The target is a DUF3291 domain-containing protein from unclassified Acidobacteriota.

Target sequence: MTHISATRLHVRSKLYFLQFQIYVLRCWLQLKRSKGFRGGILGGDAQGGAWTITLWDSDADMRAFRNSGAHRGAMPHLLNWCDEASYAHWTAEAPAIPSMEEAHQRVSTSGKISKVNHPSAAQAAGRTVSEGLPRVGLTLKPRA

Starting antibody Fv, numbered sequentially along each chain: VH: QVQLQESGAEVMKPGASVKISCKATGYDYTYDVAEWVKQRPGHGLEWIGEIYSKNGETYYNEKFKGKATFTADTSSNTAYMQLSSLTSEDSAVYYCARTIKRKTYWGQGTTLTVSS VL: DIELTQSPATLSVTPGDSVSLSCRASQSIYYLLHWYQQKSHESPRLLIKYANALESGIPSRFSGSGSGTDFTLSINSVETEDFGMYFCQQSRKRPRTFGGGTKLEIK

Predicted structure:
Amino acid sequence: MTHISATRLHVRSKLYFLQFQIYVLRCWLQLKRSKGFRGGILGGDAQGGAWTITLWDSDADMRAFRNSGAHRGAMPHLLNWCDEASYAHWTAEAPAIPSMEEAHQRVSTSGKISKVNHPSAAQAAGRTVSEGLPRVGLTLKPRA
Amino acid sequence: QVQLQESGAEVMKPGASVKISCKATGYDYTYDVAEWVKQRPGHGLEWIGEIYSKNGETYYNEKFKGKATFTADTSSNTAYMQLSSLTSEDSAVYYCARTIKRKTYWGQGTTLTVSS
Amino acid sequence: DIELTQSPATLSVTPGDSVSLSCRASQSIYYLLHWYQQKSHESPRLLIKYANALESGIPSRFSGSGSGTDFTLSINSVETEDFGMYFCQQSRKRPRTFGGGTKLEIK
């Protein structure tokens, strides 16, 4: 069983964009060396949302990554930087990266909205996914 | 249990304006989006637009820009649509729709008749 | 605007029959297609969201399929309460648009 996580984050202001990008880089370095990480993608949507899709050997490995290191340190700041935050977790038989259509559908239909301190009108209304599909930007690989 | 109540039927003269309301009850308050739909025989269902209650942000179908104006009152959990410069083409049933906790609710419809 | 074409316009059946209603989009809407039922003098009721997800409280005899441009609403063993109008609606782009409808009527 492969455990899949899809996350969408939207930064609420240009004032936080550099800080957000620095934390994305730190989390990427942490992710590359995380136990059970099997690959992923970074993508973006037309509304400026940042999409991250990651594949894991187990739910425990994914939670360990989320609750440690740079990712743990970034979580309080993400509450202030972002006005939209949503995610979905699911499992698949094969270790294949899902299409952006599947990721978008999973977040839209069964995903969860994460708390942020300054929710956008769309997030406050429960509508946080983009109208169009996200596009693949960068493929993430574990360290060799 | 969530219920949407629209204002009652209206009979108006050409050139007048009307304001239709859509009040939501039966759930703990939260921000949402209200959508408005027009239905006439022979023209099916037409999406007029939407308004977000948190900040009043609106999106209109281009066909209805200048005709429809949306507002929202968060204190009464009520969305409004004003139709201006009424003509016989505006005679229709108007629905509001709101999606709350991923379930979509519709008002009962407001029948507008514009006649001289 | 994205046009939705529904067929047939009218479908006459006997209770217990199984039926399929078609909706075709003028351009890809991925899975972003929703199905509504509207009975005479009533407001629309959402049946299926996102092509194939059954709305809560809707009987399991209703199902949806398709992606891209071609979509189907299926009713397994039509009941007397199912007669009425059925509309598809896309949410890929603003303005949202509806199909012209299929009337399901008793034979």

All structures and outcomes described here were computed, and none was measured in an experiment.

Heavy-chain Thr99Glu/Ile100Leu, in CDR-H3, gave a better predicted binder than the starting design and became the incumbent. Thr99 had only grazed target Ala125, whereas Glu99 formed a salt bridge with target Arg127, joining heavy-chain Glu35 and Glu50 around that positive charge. Leu100 settled against target Ala125, where Ile100 had made no lasting contact. Both the charge pairing and the nonpolar packing plausibly contributed.

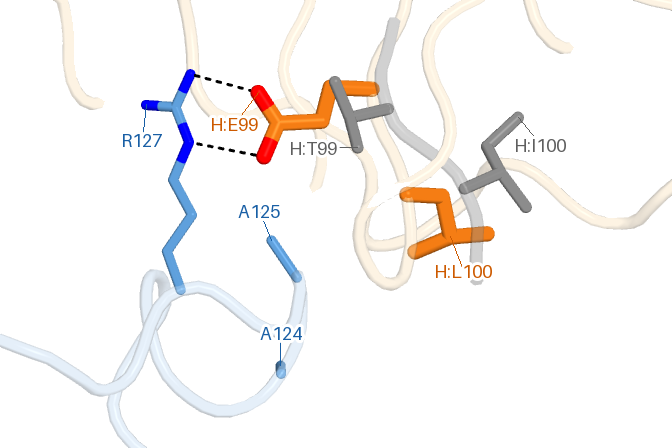
Heavy-chain Thr99Glu/Ile100Leu near target Ala124, Ala125 and Arg127, with old side chains gray, new ones orange and target residues blue. The close-ups each come from a single predicted structure, whose polar contacts are dashed; some don't hold up in repeat predictions, and the text doesn't count them.

Heavy-chain Leu100Met/Arg102Thr scored far below the incumbent. Arg102 had hydrogen-bonded to the backbone of target Val107, Ser108 and Gly111, while Thr102 held no stable contact, probably for lack of reach. Met100 also loosened the packing on target Ala125, so either edit could have been costly.

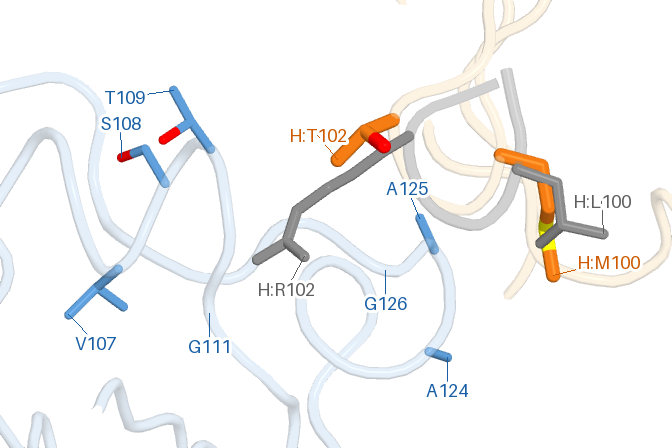
Heavy-chain Leu100Met/Arg102Thr beside target Val107, Ser108, Thr109, Gly111 and Ala124 to Gly126.

Heavy-chain Arg102Leu with light-chain Arg92Tyr came out far behind in the prediction. Leu102, whose side chain cannot donate hydrogen bonds, merely brushed target Ser108, Thr109 and Gly126. Tyr92 rested on target Gly132, replacing a faint contact with Glu131. That added packing apparently did not offset the loss of Arg102's bonds.

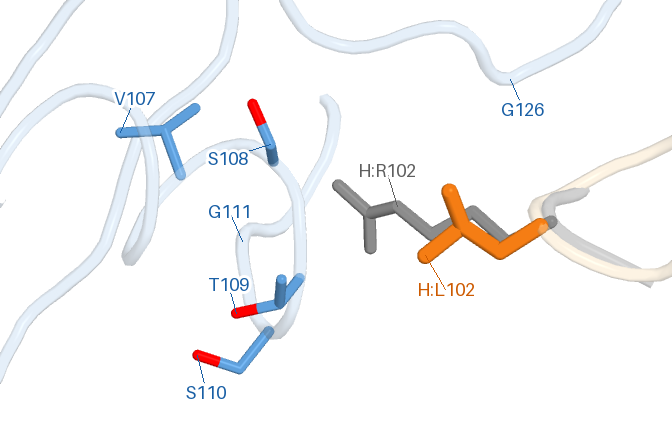
Heavy-chain Arg102Leu beside target Val107 to Gly111 and Gly126.

With heavy-chain Arg102Lys and light-chain Tyr31Asn, the modelled interface improved, and this variant became the incumbent. Lys102 kept a positive charge but touched the target only lightly. In CDR-L1, Asn31 lay against target Thr109, giving up the tyrosine's hydrogen bonds to His104, Gln105 and Ser108. Neighboring light-chain Tyr30 left target Leu133 for His104 and Gln105. The smaller residue may have let the loop reseat, but the contacts do not readily explain the gain.

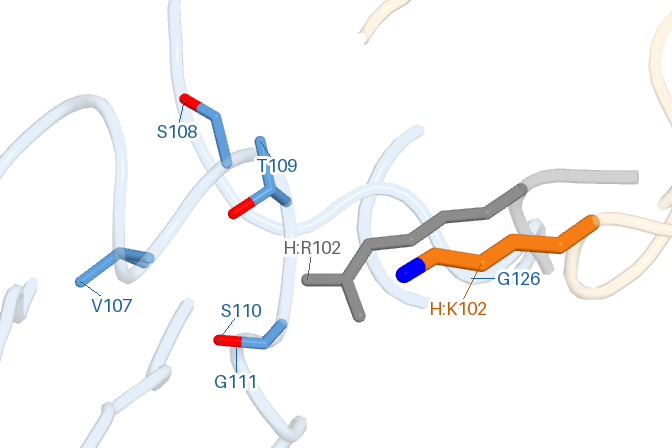
Heavy-chain Arg102Lys beside target Val107 to Gly111 and Gly126.

Heavy-chain Tyr31Trp with light-chain Tyr30Gln was a much poorer predicted binder. Heavy-chain Tyr31 had packed against target Ala124, and light-chain Tyr30 against the helix from target His104 to Thr109. The variant could not be placed reliably on the target, leaving no new contacts to interpret.

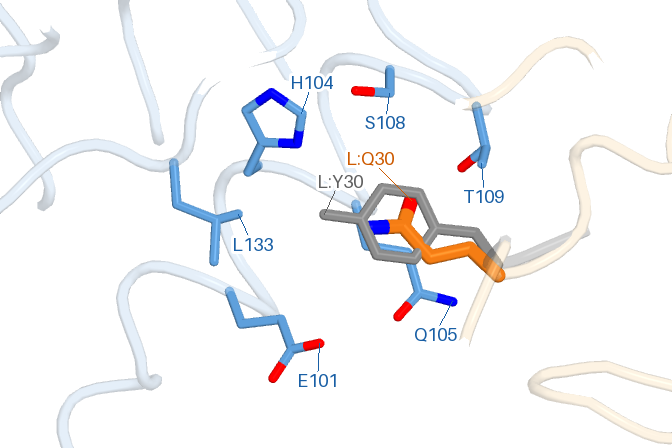
Light-chain Tyr30Gln, overlaid on the earlier design's pose, near target Glu101, His104, Gln105, Ser108, Thr109 and Leu133.

Light-chain Tyr30Ser/Arg92Leu came out ahead in the prediction and was carried forward as the incumbent. Ser30 traded the ring's broad helix contact for a hydrogen bond to target Gln105 and packing on Glu101. In CDR-L3, Arg92 had bonded to the backbone of target Glu131. Leu92 instead made a backbone-to-backbone hydrogen bond with target Gly132 and packed against Gly132 and Leu133, a patch that seems suited to a nonpolar side chain. Heavy-chain Lys102 also gained hydrogen bonds to target Thr128 and the Ser108 backbone.

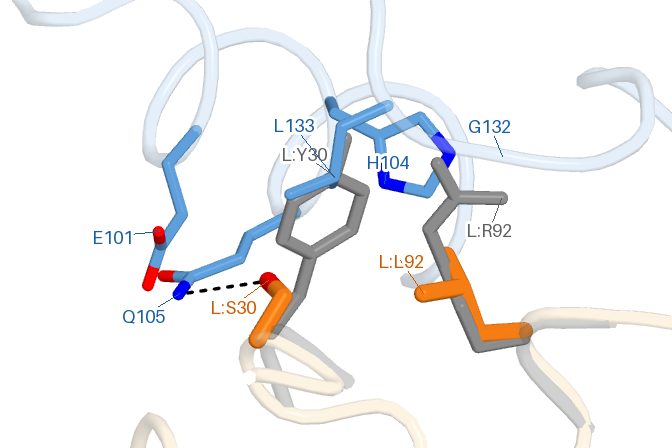
Light-chain Tyr30Ser/Arg92Leu, with the old binder overlaid on the new pose, near target Glu101, His104, Gln105, Gly132 and Leu133.

Heavy-chain Tyr52Phe with light-chain Asn31His scored about level with the incumbent, which was retained. Phe52, in CDR-H2, lost the hydrogen bond to target Arg127 but packed against it, Ala121 and Ala122, suggesting that the ring matters more than the hydroxyl. His31 bonded to target Gln105 instead of Thr109, while light-chain Ser30 lost its own bond to Gln105.

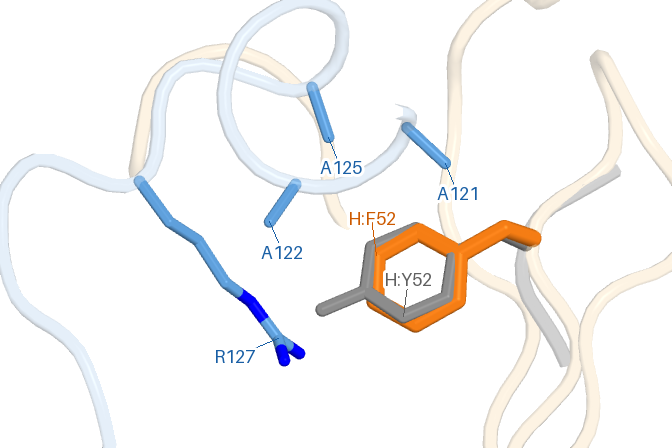
Heavy-chain Tyr52Phe beside target Ala121, Ala122, Ala125 and Arg127.

The modelled interface deteriorated with heavy-chain Ala34Ile and light-chain Asn31His. His31 behaved as before, and neither residue at heavy-chain 34 made steady contact with the target. Yet heavy-chain Glu99 lost its salt bridge to target Arg127, and heavy-chain Leu100 and Lys101 lost hold of target Ala125. Since His31 had appeared in a neutral variant, the likelier cause was the bulkier Ile34 disturbing CDR-H3 indirectly.

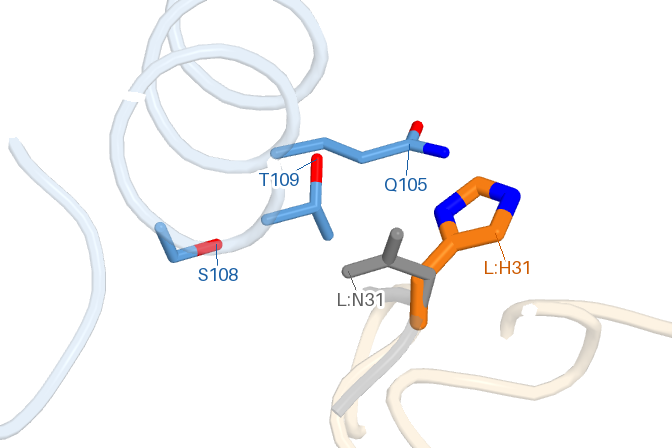
Light-chain Asn31His beside target Gln105, Ser108 and Thr109.

Heavy-chain Glu35Trp with light-chain Ser30Gln was expected to hurt binding. Trp35 gave up the salt bridge to target Arg127 and offered no contact in return. Gln30 bonded to target His104 and the Glu101 backbone rather than Gln105, and reached Leu133, which light-chain Leu92 no longer packed against. The missing acid is a plausible cause, though Gln30 may have shared in it.

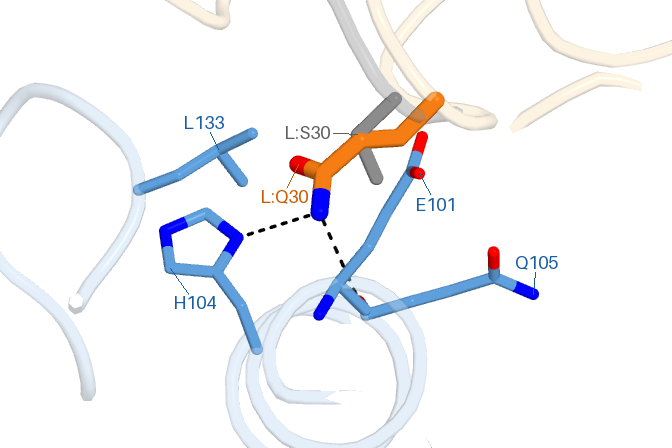
Light-chain Ser30Gln beside target Glu101, His104, Gln105 and Leu133.

Light-chain Tyr50Gln/Arg94His scored far below the incumbent and yielded no trustworthy pose. Tyr50, in CDR-L2, had covered target Ser108 and Thr109, and Arg94 had formed a salt bridge with target Glu131. Glutamine lacks the flat ring and histidine is mostly uncharged, so both anchors may have been weakened.

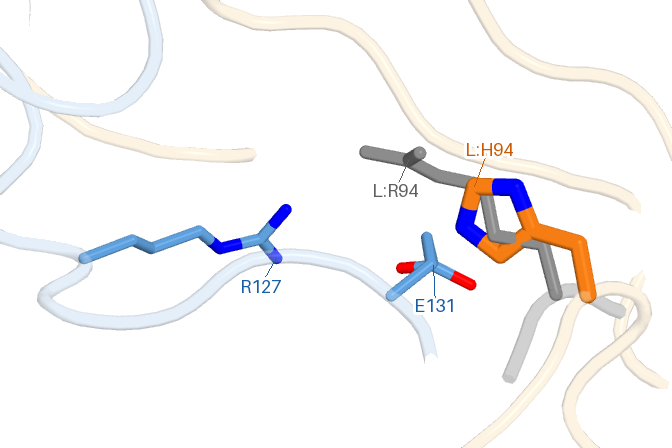
Light-chain Arg94His, overlaid on the earlier design's pose, near target Arg127 and Glu131.

Heavy-chain Val33Asp/Tyr52Val was a far poorer predicted binder, with no dependable placement on the target. Val33 had packed against target Arg127, and Tyr52 against Ala121, Ala122 and Ala125. Valine may be too small to cover those alanines, and Asp33 may have crowded an already acidic pocket.

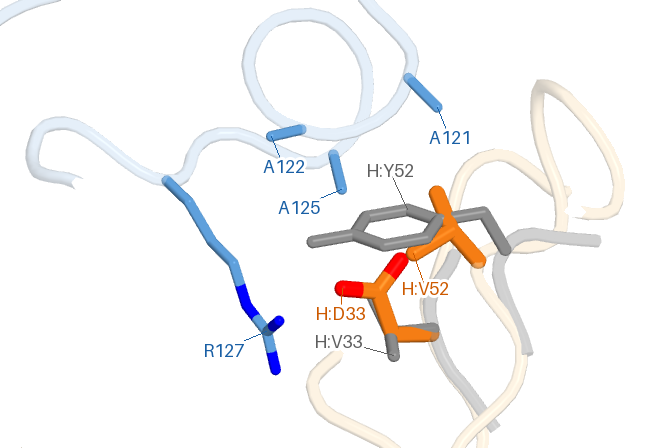
Heavy-chain Val33Asp/Tyr52Val, overlaid on the earlier design's pose, near target Ala121, Ala122, Ala125 and Arg127.

Heavy-chain Tyr31Lys with light-chain Tyr50Phe left the prediction essentially unchanged and was not adopted. Lys31 leaned on target Ala124 as the tyrosine had. Phe50 still covered target Ser108 and Thr109 without the hydrogen bond to the Ser108 backbone, so this hydroxyl also looked dispensable.

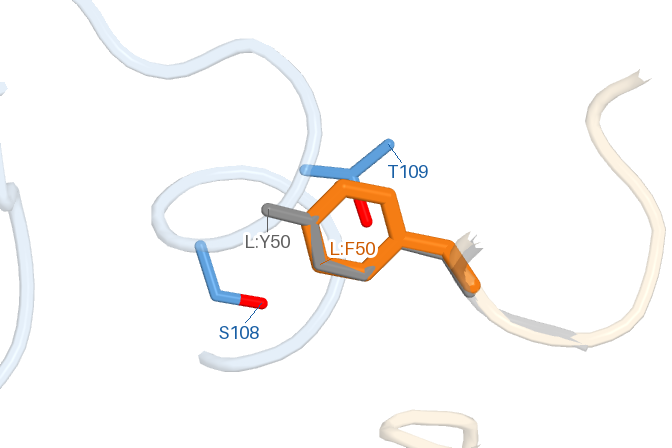
Light-chain Tyr50Phe beside target Ser108 and Thr109.

Light-chain Tyr50Ile/Leu92Val came out far behind in the prediction, and its position on the target was uncertain. Isoleucine may be a poor substitute for a ring over target Ser108 and Thr109, as glutamine seemed to be. The shorter Val92 may also have fallen short of target Leu133.

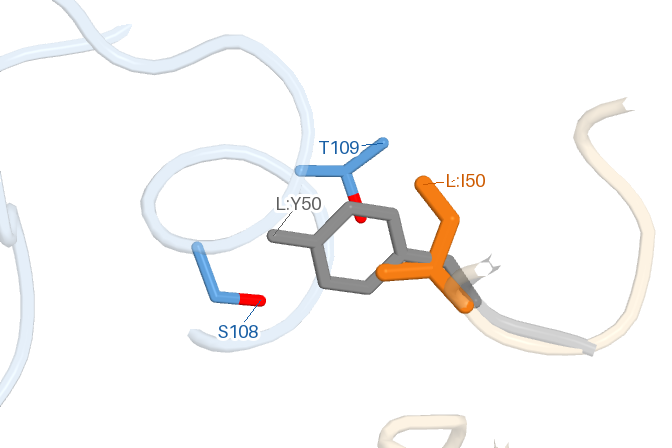
Light-chain Tyr50Ile, overlaid on the earlier design's pose, near target Ser108 and Thr109.

Light-chain Leu32Asn/Leu92Tyr scored below the incumbent. Leu32 had packed against target His104, which the polar Asn32 only skimmed. Tyr92 kept the leucine's contacts and added a hydrogen bond to the target Leu133 backbone, but light-chain Arg96 lost its salt bridge to target Glu131. These losses probably outweighed the extra bond.

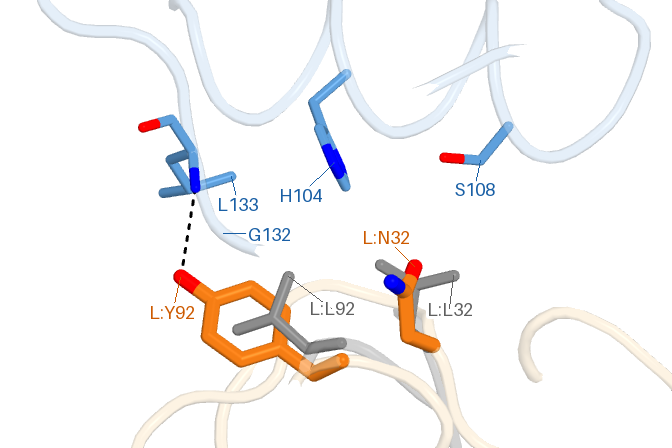
Light-chain Leu32Asn/Leu92Tyr beside target His104, Ser108, Gly132 and Leu133.

The best design combined heavy-chain Thr99Glu/Ile100Leu/Arg102Lys with light-chain Tyr30Ser/Tyr31Asn/Arg92Leu. It was a far better predicted binder than the starting design, and its interface was modelled with confidence.

Final sequence: VH: QVQLQESGAEVMKPGASVKISCKATGYDYTYDVAEWVKQRPGHGLEWIGEIYSKNGETYYNEKFKGKATFTADTSSNTAYMQLSSLTSEDSAVYYCARELKKKTYWGQGTTLTVSS VL: DIELTQSPATLSVTPGDSVSLSCRASQSISNLLHWYQQKSHESPRLLIKYANALESGIPSRFSGSGSGTDFTLSINSVETEDFGMYFCQQSLKRPRTFGGGTKLEIK

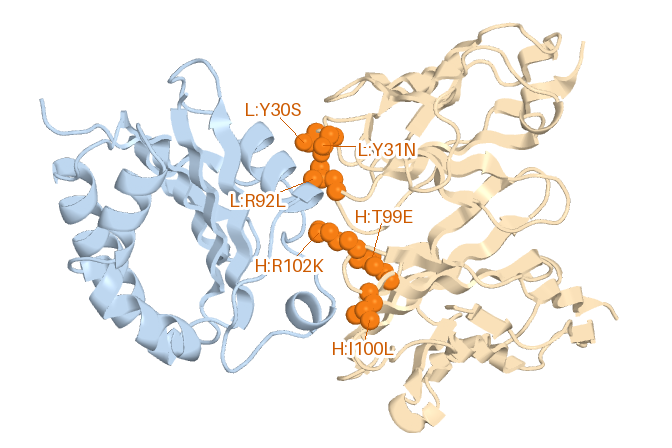
The whole final complex, with the target pale blue, the binder pale orange and side chains that differ from the start as orange spheres.

Because edits came in pairs, preferences at single positions are inferences. The predictions favor surrounding target Arg127 with glutamates at heavy-chain 35, 50 and 99, and meeting target Glu131 with arginines at light-chain 94 and 96. They favor aromatic rings at heavy-chain 52, over the target's alanines, and light-chain 50, over target Ser108 and Thr109. Leucine suits heavy-chain 100 and light-chain 32 and 92, facing target Ala125, His104 and Leu133 respectively. Heavy-chain 102 appears to need a long, positive hydrogen-bond donor, while small polar residues at light-chain 30 and 31 suit the helix around target Gln105. The predictions argue against breaking the salt bridges, replacing either ring with a nonaromatic side chain, putting glutamine at light-chain 30 or adding bulk at heavy-chain 34.